# Reading a minibinder interface on a KTSC domain protein

The target is a KTSC domain-containing protein from Nakamurella panacisegetis.

Target sequence: MLPAMQRHRVVSTTVASVGYDDRTAVLQIEFVQGQVYEYFMVPASVFHGLMKAASPGRFFGEFIRDKFRFRAL

Starting minibinder sequence: SLEEELEKQIKDPKMKRLVLEIFVIILEQEGFPEVAKELKKYMKKPDKVSARIMLRLEILMKKLMSEDDSEEKKKEVEEGVKEAIEEIKKQ

Modelled complex:
């Protein structure tokens, strides 16, 4: 059983928390409605950009949504 | 292997362009508009930025994410980006 990915809360009306595992290139996004999605093969820069974004929700829509394979958790 | 797949991913011109655009956004938001402007020139010519340079830029962005928010760290990152841009120009 692998350790759970740690997520950090962010200030956003859309995104509740974000986690990233450098070793696997997996990005987890928890949305404020409660859904958690895992995105695969995500460059670390995408995670860094999301964490620096003035609007995490807008960043998600522009750079993440429909750009990477994903699954719902 | 995962490493081989990630290397193929960063060699993809579409992925390079996406990541370069993110680098530019980060640099603009962190107060480095002049290096961001220089890097922006390569968003439509991603083939000029080698995978090695893309990885160097990614390491520099990770440094900006560190808990150390000193002006020394920010200057180190800015100088590193300038060096990477000069290397692109030599290619």
């Amino acid at each position: 059983m692998l350790p759970a990915m740690q997520r950090h809360r962010v200030v956003s009306t859309t995104v509740a928390s974000v986690g990233y595992d450098d070793r696997t290139a997996v990005l987890q996004i928890e949305f404020v409605q409660g859904q958690v999605y895992e995105y695969f093969m995500v460059p670390a820069s995408v995670f860094h950009g999301l964490m620096k974004a003035a609007s995490p929700g807008r960043f998600f829509g522009e750079f993440i949504r429909d750009k990477f394979r994903f699954r719902a958790l | 292997s995962l490493e081989e797949e990630l290397e193929k991913q960063i060699k993809d011109p579409k992925m390079k362009r996406l990541v370069l655009e993110i680098f530019v956004i980060i640099l603009e938001q962190e107060g480095f508009p002049e290096v961001a402007k220089e890097l922006k020139k390569y968003m439509k010519k991603p083939d000029k930025v080698s995978a090695r340079i893309m990885l160097r830029l990614e390491i520099l962005m990770k440094k900006l994410m560190s808990e150390d928010d000193s002006e020394e760290k920010k200057k180190e990152v800015e100088e590193g980006v300038k060096e990477a841009i000069e290397e692109i120009k030599k290619q």

All structures and binding effects here are model predictions, and experiments might show something different.

## Polar contacts and the binder's own fold

The first variant carries the binder substitution E30→F, and its predicted affinity decreases relative to the starting design. E30, on the binder's helix 2, forms a salt bridge with the target's K52. Phenylalanine has no charge to offer that lysine, a likely reason the variant has no reliable bound position. The starting design remains the template, meaning the best design so far, from which each variant is made and against which it is judged.

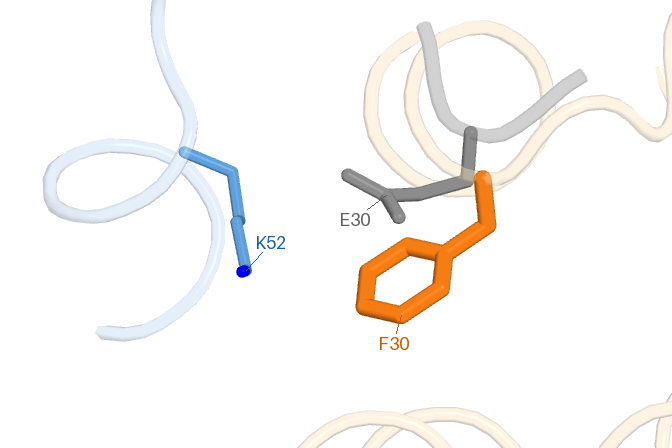
E30→F beside the target's K52, with the old side chain in gray, the new one in orange and the target in blue. Only one of the repeated predictions is pictured each time, with dashes for its possible hydrogen bonds; a bond that most other predictions lack is treated as absent in the text.

With Q9→E/Q29→E, the design is far less likely to bind, by the model. The binder's Q9 rests against the target's M41 and hydrogen-bonds to its backbone, while Q29 only grazes target residues K52, A53 and A54. Glutamate lacks glutamine's hydrogen-bond donor, which could matter at position 9. However, the variant's placement is uncertain, and neither substitution is tested alone.

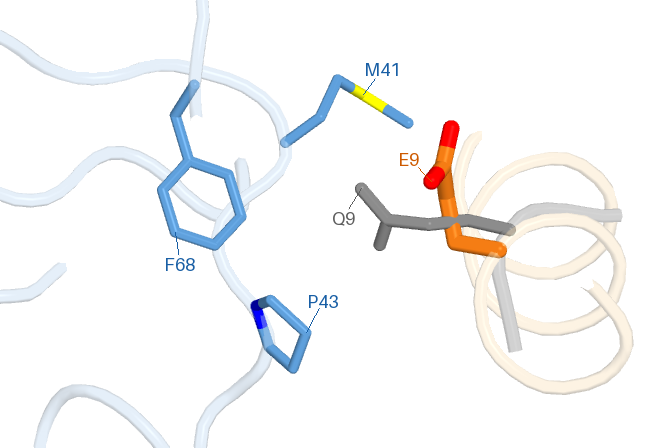
Q9→E with the target's M41, P43 and F68.

L64→A is far inferior by the score, and no trustworthy complex emerges. L64, on binder helix 4, has no consistent contact with the target, so the contacts do not explain the result. Trimming leucine to alanine may loosen the packing among the binder's own helices.

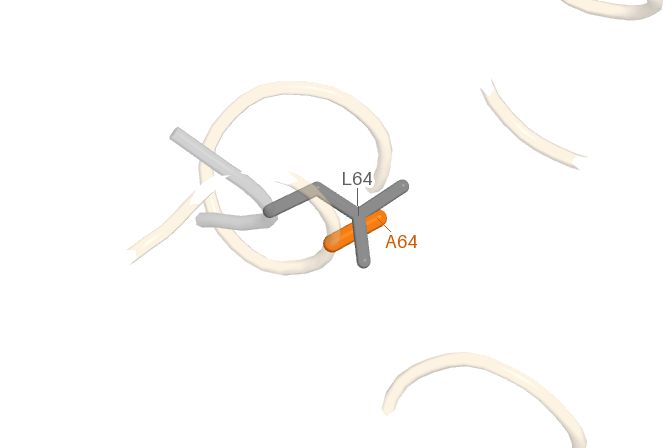
L64→A on the binder, with no target residue near enough to be drawn.

## Around the target's S45 and F63

V19→Q/E21→R leaves predicted affinity about the same, and the template is kept. The binder's Q19 preserves valine's contact with target P43 and adds a hydrogen bond to target S45. R21 still lies against target F63, and turns a like-charge pairing with target E62 into a salt bridge. Elsewhere, binder M65 gains target F47 while binder L18 loses target K67. Attractive new polar contacts need not yield a net gain, perhaps because these groups already interact well with water.

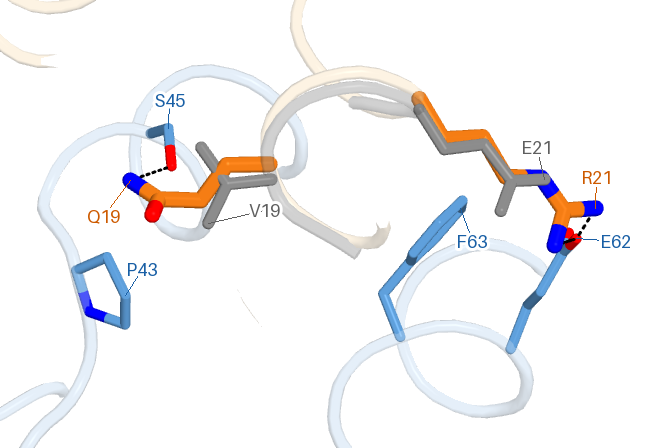
V19→Q/E21→R with the target's P43, S45, E62 and F63.

Predicted affinity increases greatly with E58→D, and this variant becomes the template. The binder's E58 already hydrogen-bonds to the backbone of A44 and S45, at the start of a target helix. D58 keeps those bonds, adds one to the S45 side chain and touches target P43. Nearby packing shifts too: binder L18 gains target F63, binder I26 moves from target H48 to S45, and binder V19 slips off target P43.

The first turn of a helix exposes backbone NH groups that welcome a negative charge. Aspartate, one methylene shorter than glutamate, probably holds its carboxylate there with better geometry.

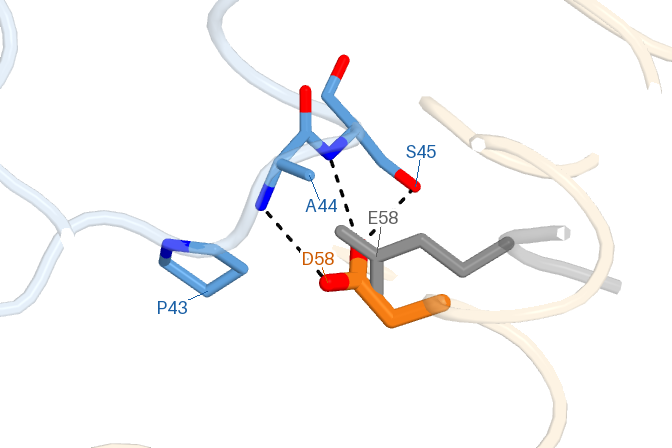
E58→D with the target's P43, A44 and S45.

L6→Q/I22→P is much less likely to bind than the new template, by the model, which cannot place it with confidence. Binder L6 had covered the target's A25 and M41, and I22 had nestled among the target's S45, V46, F59 and F63. Glutamine makes a greasy contact polar, and proline tends to disrupt a helix. Either could account for the loss.

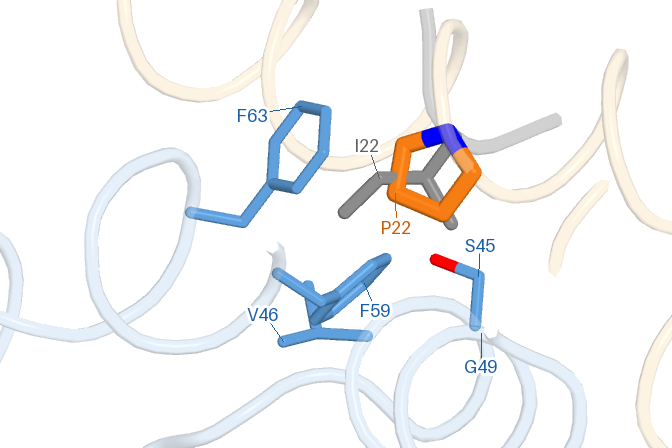
I22→P with the target's S45, V46, G49, F59 and F63.

For L18→N, predicted affinity decreases sharply. The binder's leucine lies against the target's F63 and K67, whose ring and long aliphatic stem both suit a hydrophobic partner. Asparagine branches similarly but is polar, so it probably fits this surface poorly. The variant has no dependable bound arrangement.

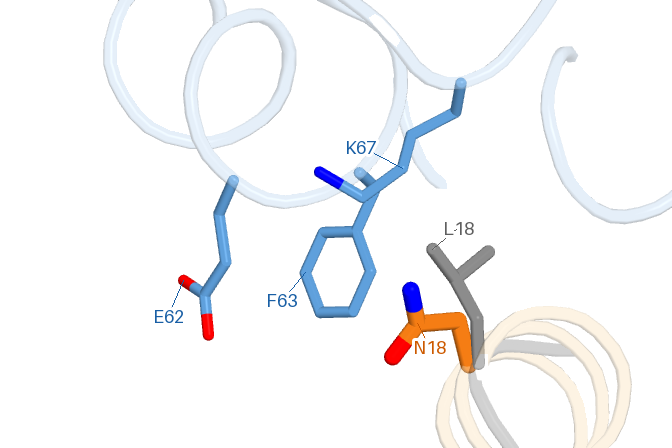
L18→N, with the variant overlaid on the template's pose, near the target's E62, F63 and K67.

## Helix 1, the target's loops and their neighbors

I10→F is superior by the score and is carried forward with D58. The binder's I10 hardly reaches the target's P43, whereas F10 settles against it. Aromatic faces pair well with proline rings, and the extra reach plausibly fills a gap. Along helix 1, binder L2 gains target R23 and A25, and binder L6 gains P43, although D58 gives up its packing against target A44.

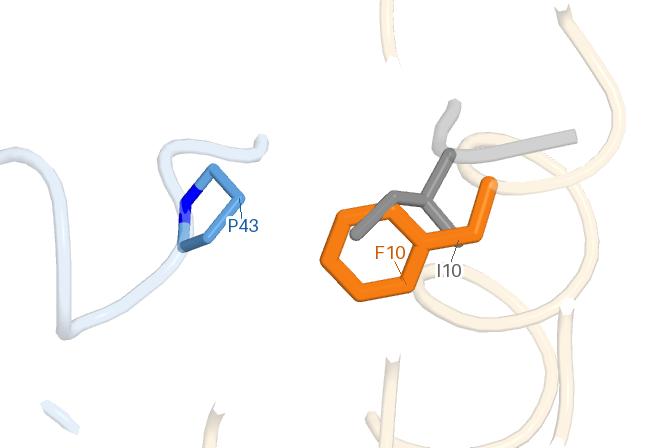
I10→F beside the target's P43.

The E5→N variant is about as likely to bind, by the model, so the template keeps E5. Both side chains lean on the target's M41. The negative charge at this binder position appears dispensable, since a shorter, neutral polar residue serves about equally well.

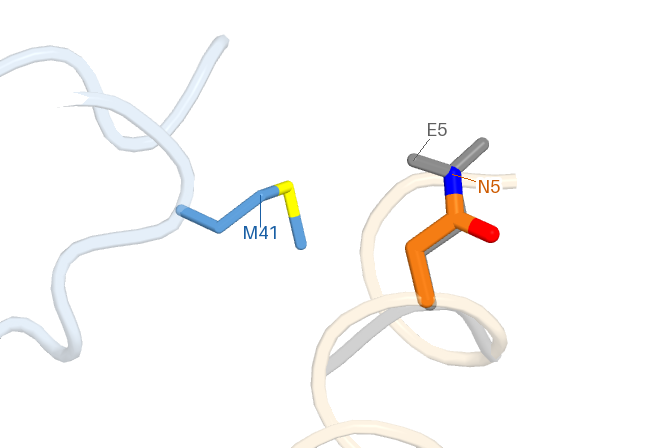
E5→N beside the target's M41.

D58→N brings a large decrease in predicted affinity. The binder's N58 still hydrogen-bonds to the backbone and side chain of target S45, but loses the bond to the target's A44 backbone and the packing on P43. Asparagine is nearly the size of aspartate, with one oxygen exchanged for an NH2 and the charge gone. Taken with the glutamate comparison, this suggests the site needs both a short side chain and a carboxylate.

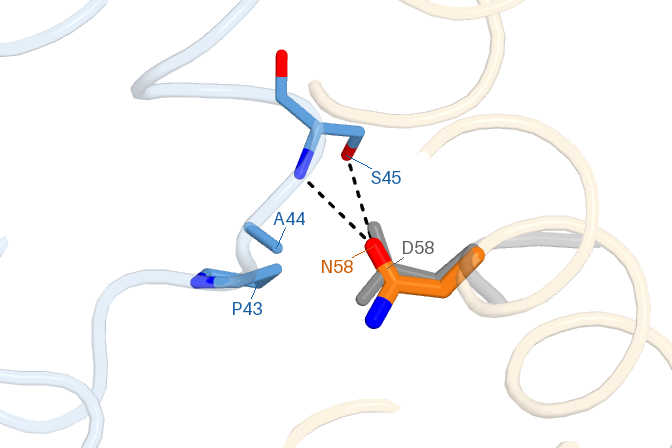
D58→N with the target's P43, A44 and S45.

By the score, E21→V is far inferior to the template. Binder E21 sits near the like-charged target E62, but it also rests on target F63. V21 makes no lasting contact, and other contacts go as well: binder I22 with target F63, binder L18 with target K67, and binder L2 with target A25. Valine is branched close to the backbone and less comfortable in helices, which may cost more than removing the repulsion saves.

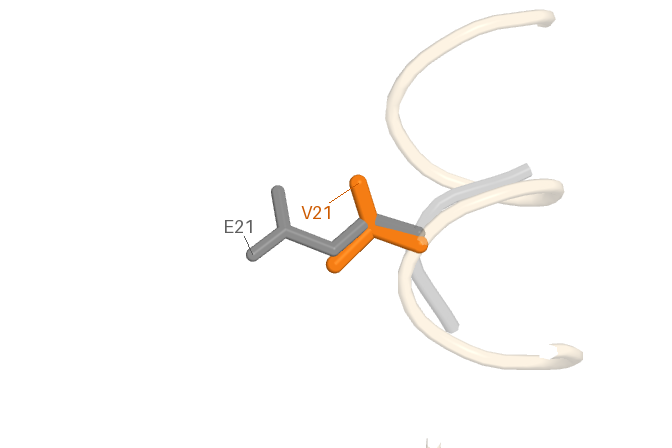
E21→V, with the template binder overlaid on the variant's pose and no target residue near enough to be drawn.

E5→W makes binding much less likely, by the model. Tryptophan touches the target's M41 as glutamate did, but the neighboring binder residue L6 loses its own hold on M41. Since asparagine is tolerated here, bulk is a likelier cause than lost charge: the large ring may crowd out the leucine.

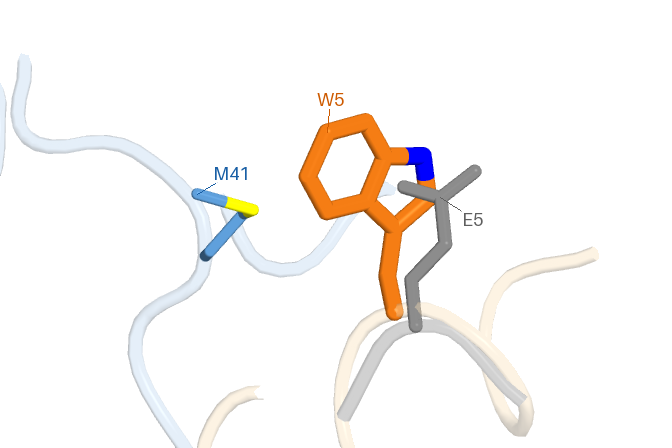
E5→W beside the target's M41.

With L2→E, predicted affinity decreases steeply. The binder's L2 spans the target's R23, T24, A25 and M41, while glutamate retains only T24. This loop surface seems to prefer a nonpolar side chain, and the nearby target D22 may also discourage another negative charge.

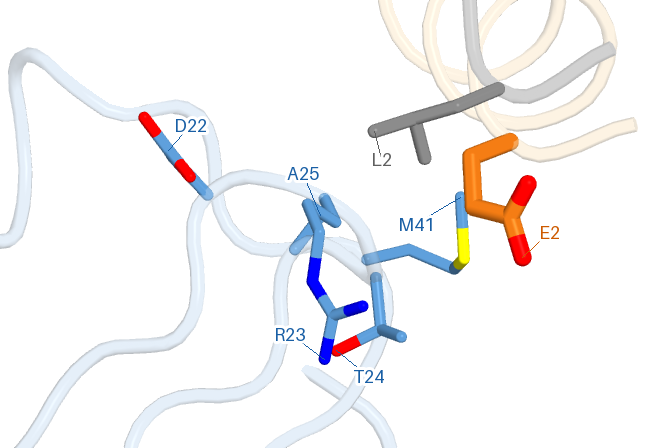
L2→E with the target's D22, R23, T24, A25 and M41.

## Helix 2 across the target's helical face

F23→I/I26→L is more likely to bind, by the model, and becomes the template. Both original binder residues rest on the target's S45. Afterwards I23 only brushes it, while L26 keeps S45 and extends to the target's H48 and K52. Binder D58 regains its packing on target A44, though binder L18 and I25 lose target F68 and F63, respectively. Leucine's broader contact is a plausible source of the gain, but the two substitutions are not separated.

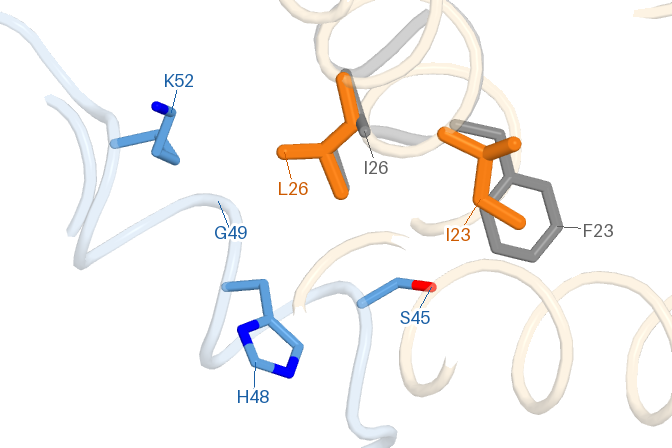
F23→I/I26→L with the target's S45, H48, G49 and K52.

The pair I22→H/L26→V is far inferior by the score. Binder H22 touches only target G49, giving up isoleucine's seat among S45, V46, F59 and F63. The shorter V26 keeps none of leucine's contacts with the target's S45, H48 and K52. Even binder Q9 loses its hydrogen bond to target M41, suggesting that poorer hydrophobic packing on helix 2 unsettles the wider interface.

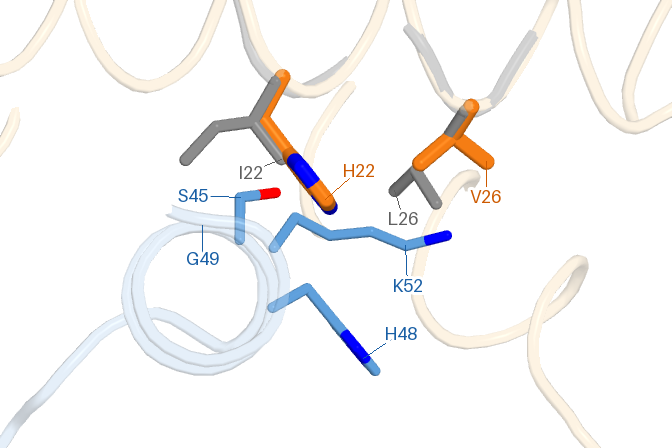
I22→H/L26→V, with the template binder overlaid on the variant's pose, near the target's S45, H48, G49 and K52.

Predicted affinity is essentially unchanged by V19→I, and V19 stays. In the template, this valine only skims the target's P43, S45 and V46. Isoleucine makes fuller contact with P43, while binder M61 loses target S45, so the effects may cancel.

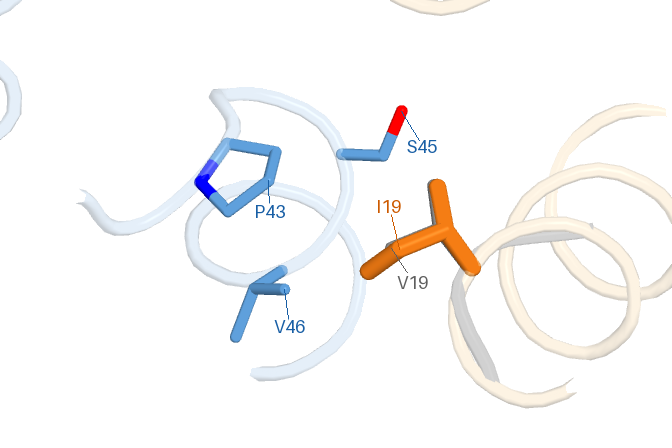
V19→I with the target's P43, S45 and V46.

E21→D/Q29→N comes out about level by the score and is not carried forward. Binder D21 keeps the contact with target F63 without sitting close to target E62. N29 loses glutamine's faint contact with target K52. As with the arginine variant, easing the apparent repulsion at position 21 brings no clear benefit, although a second substitution accompanies it both times.

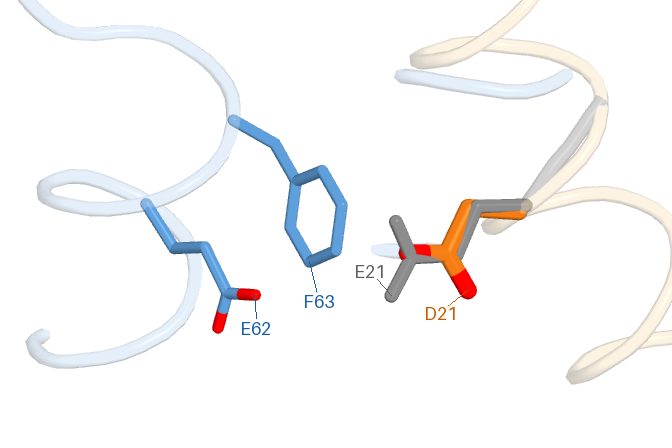
E21→D with the target's E62 and F63.

L18→F decreases predicted affinity. Phenylalanine keeps leucine's contacts with the target's F63 and K67 and adds F68, while binder I23 gains target S45. These added contacts do not explain the decline. With asparagine also disfavored, position 18 may need leucine's particular shape as well as its hydrophobicity.

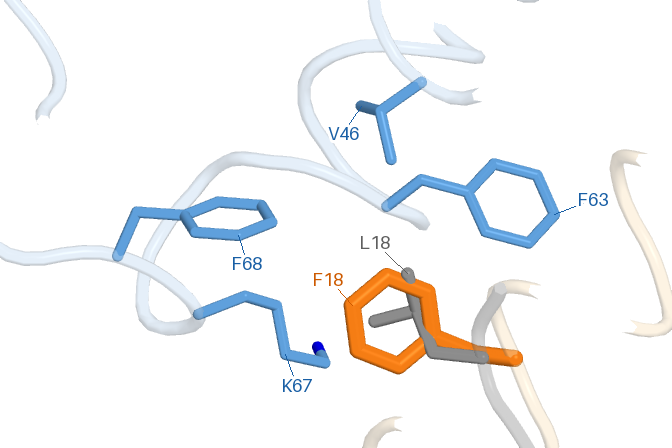
L18→F with the target's V46, F63, K67 and F68.

Made on the current template, E21→V is again far less likely to bind, by the model. The binder adopts a different pose, with V21 against the target's Q35 where E21 had been against F63. Seeing a large loss on two templates strengthens the inference that valine here fails to support the original arrangement of helix 2.

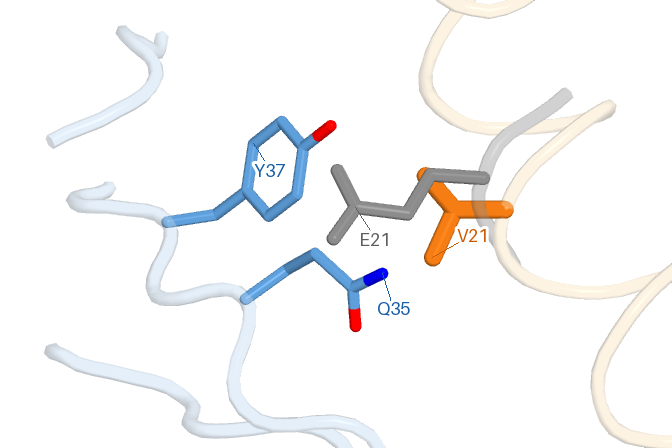
E21→V, with the template binder overlaid on the variant's pose, near the target's Q35 and Y37.

## The whole interface

The best design overall combines I10→F/F23→I/I26→L/E58→D. It is far superior to the starting design by the score, and its interface is predicted with confidence.

Final minibinder sequence: SLEEELEKQFKDPKMKRLVLEIIVILLEQEGFPEVAKELKKYMKKPDKVSARIMLRLDILMKKLMSEDDSEEKKKEVEEGVKEAIEEIKKQ

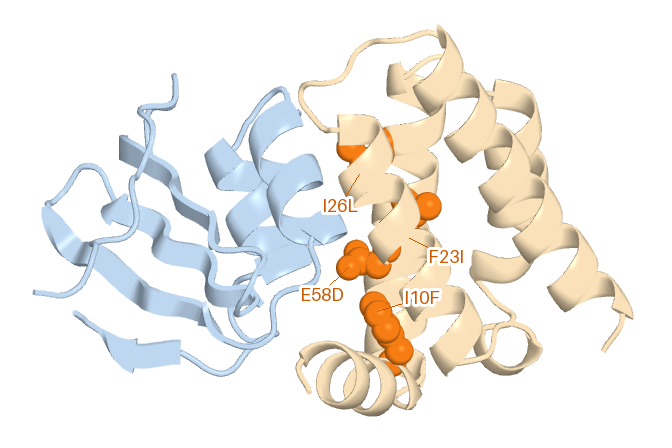
The final complex, with the target in pale blue, the binder in pale orange and side chains that differ from the start as orange spheres.

The predictions favor a precise polar anchor supported by hydrophobic packing. The anchor is aspartate at binder position 58, hydrogen-bonded to the target's A44 and S45. On helix 1, they favor L2 against the target's R23 to A25 loop and F10 against P43, with binder L6 and Q9 engaging target M41. On helix 2, the favored aliphatic set is L18 on the target's F63 and K67, I22 among its V46, F59 and F63, and L26, introduced together with I23, reaching its H48 and K52. Binder E30 and K62 add salt bridges to target K52 and D22, though K62 is never varied.

There is some latitude at binder positions 5, 19 and 21, where several modest or polar replacements change little. The predictions argue against glutamate or asparagine at 58, glutamate at 2, tryptophan at 5, asparagine or phenylalanine at 18, valine at 21 and phenylalanine at 30. Proline and histidine at 22 also look risky, though each is tested only in a pair. They also favor keeping L64, even though it has no steady contact with the target.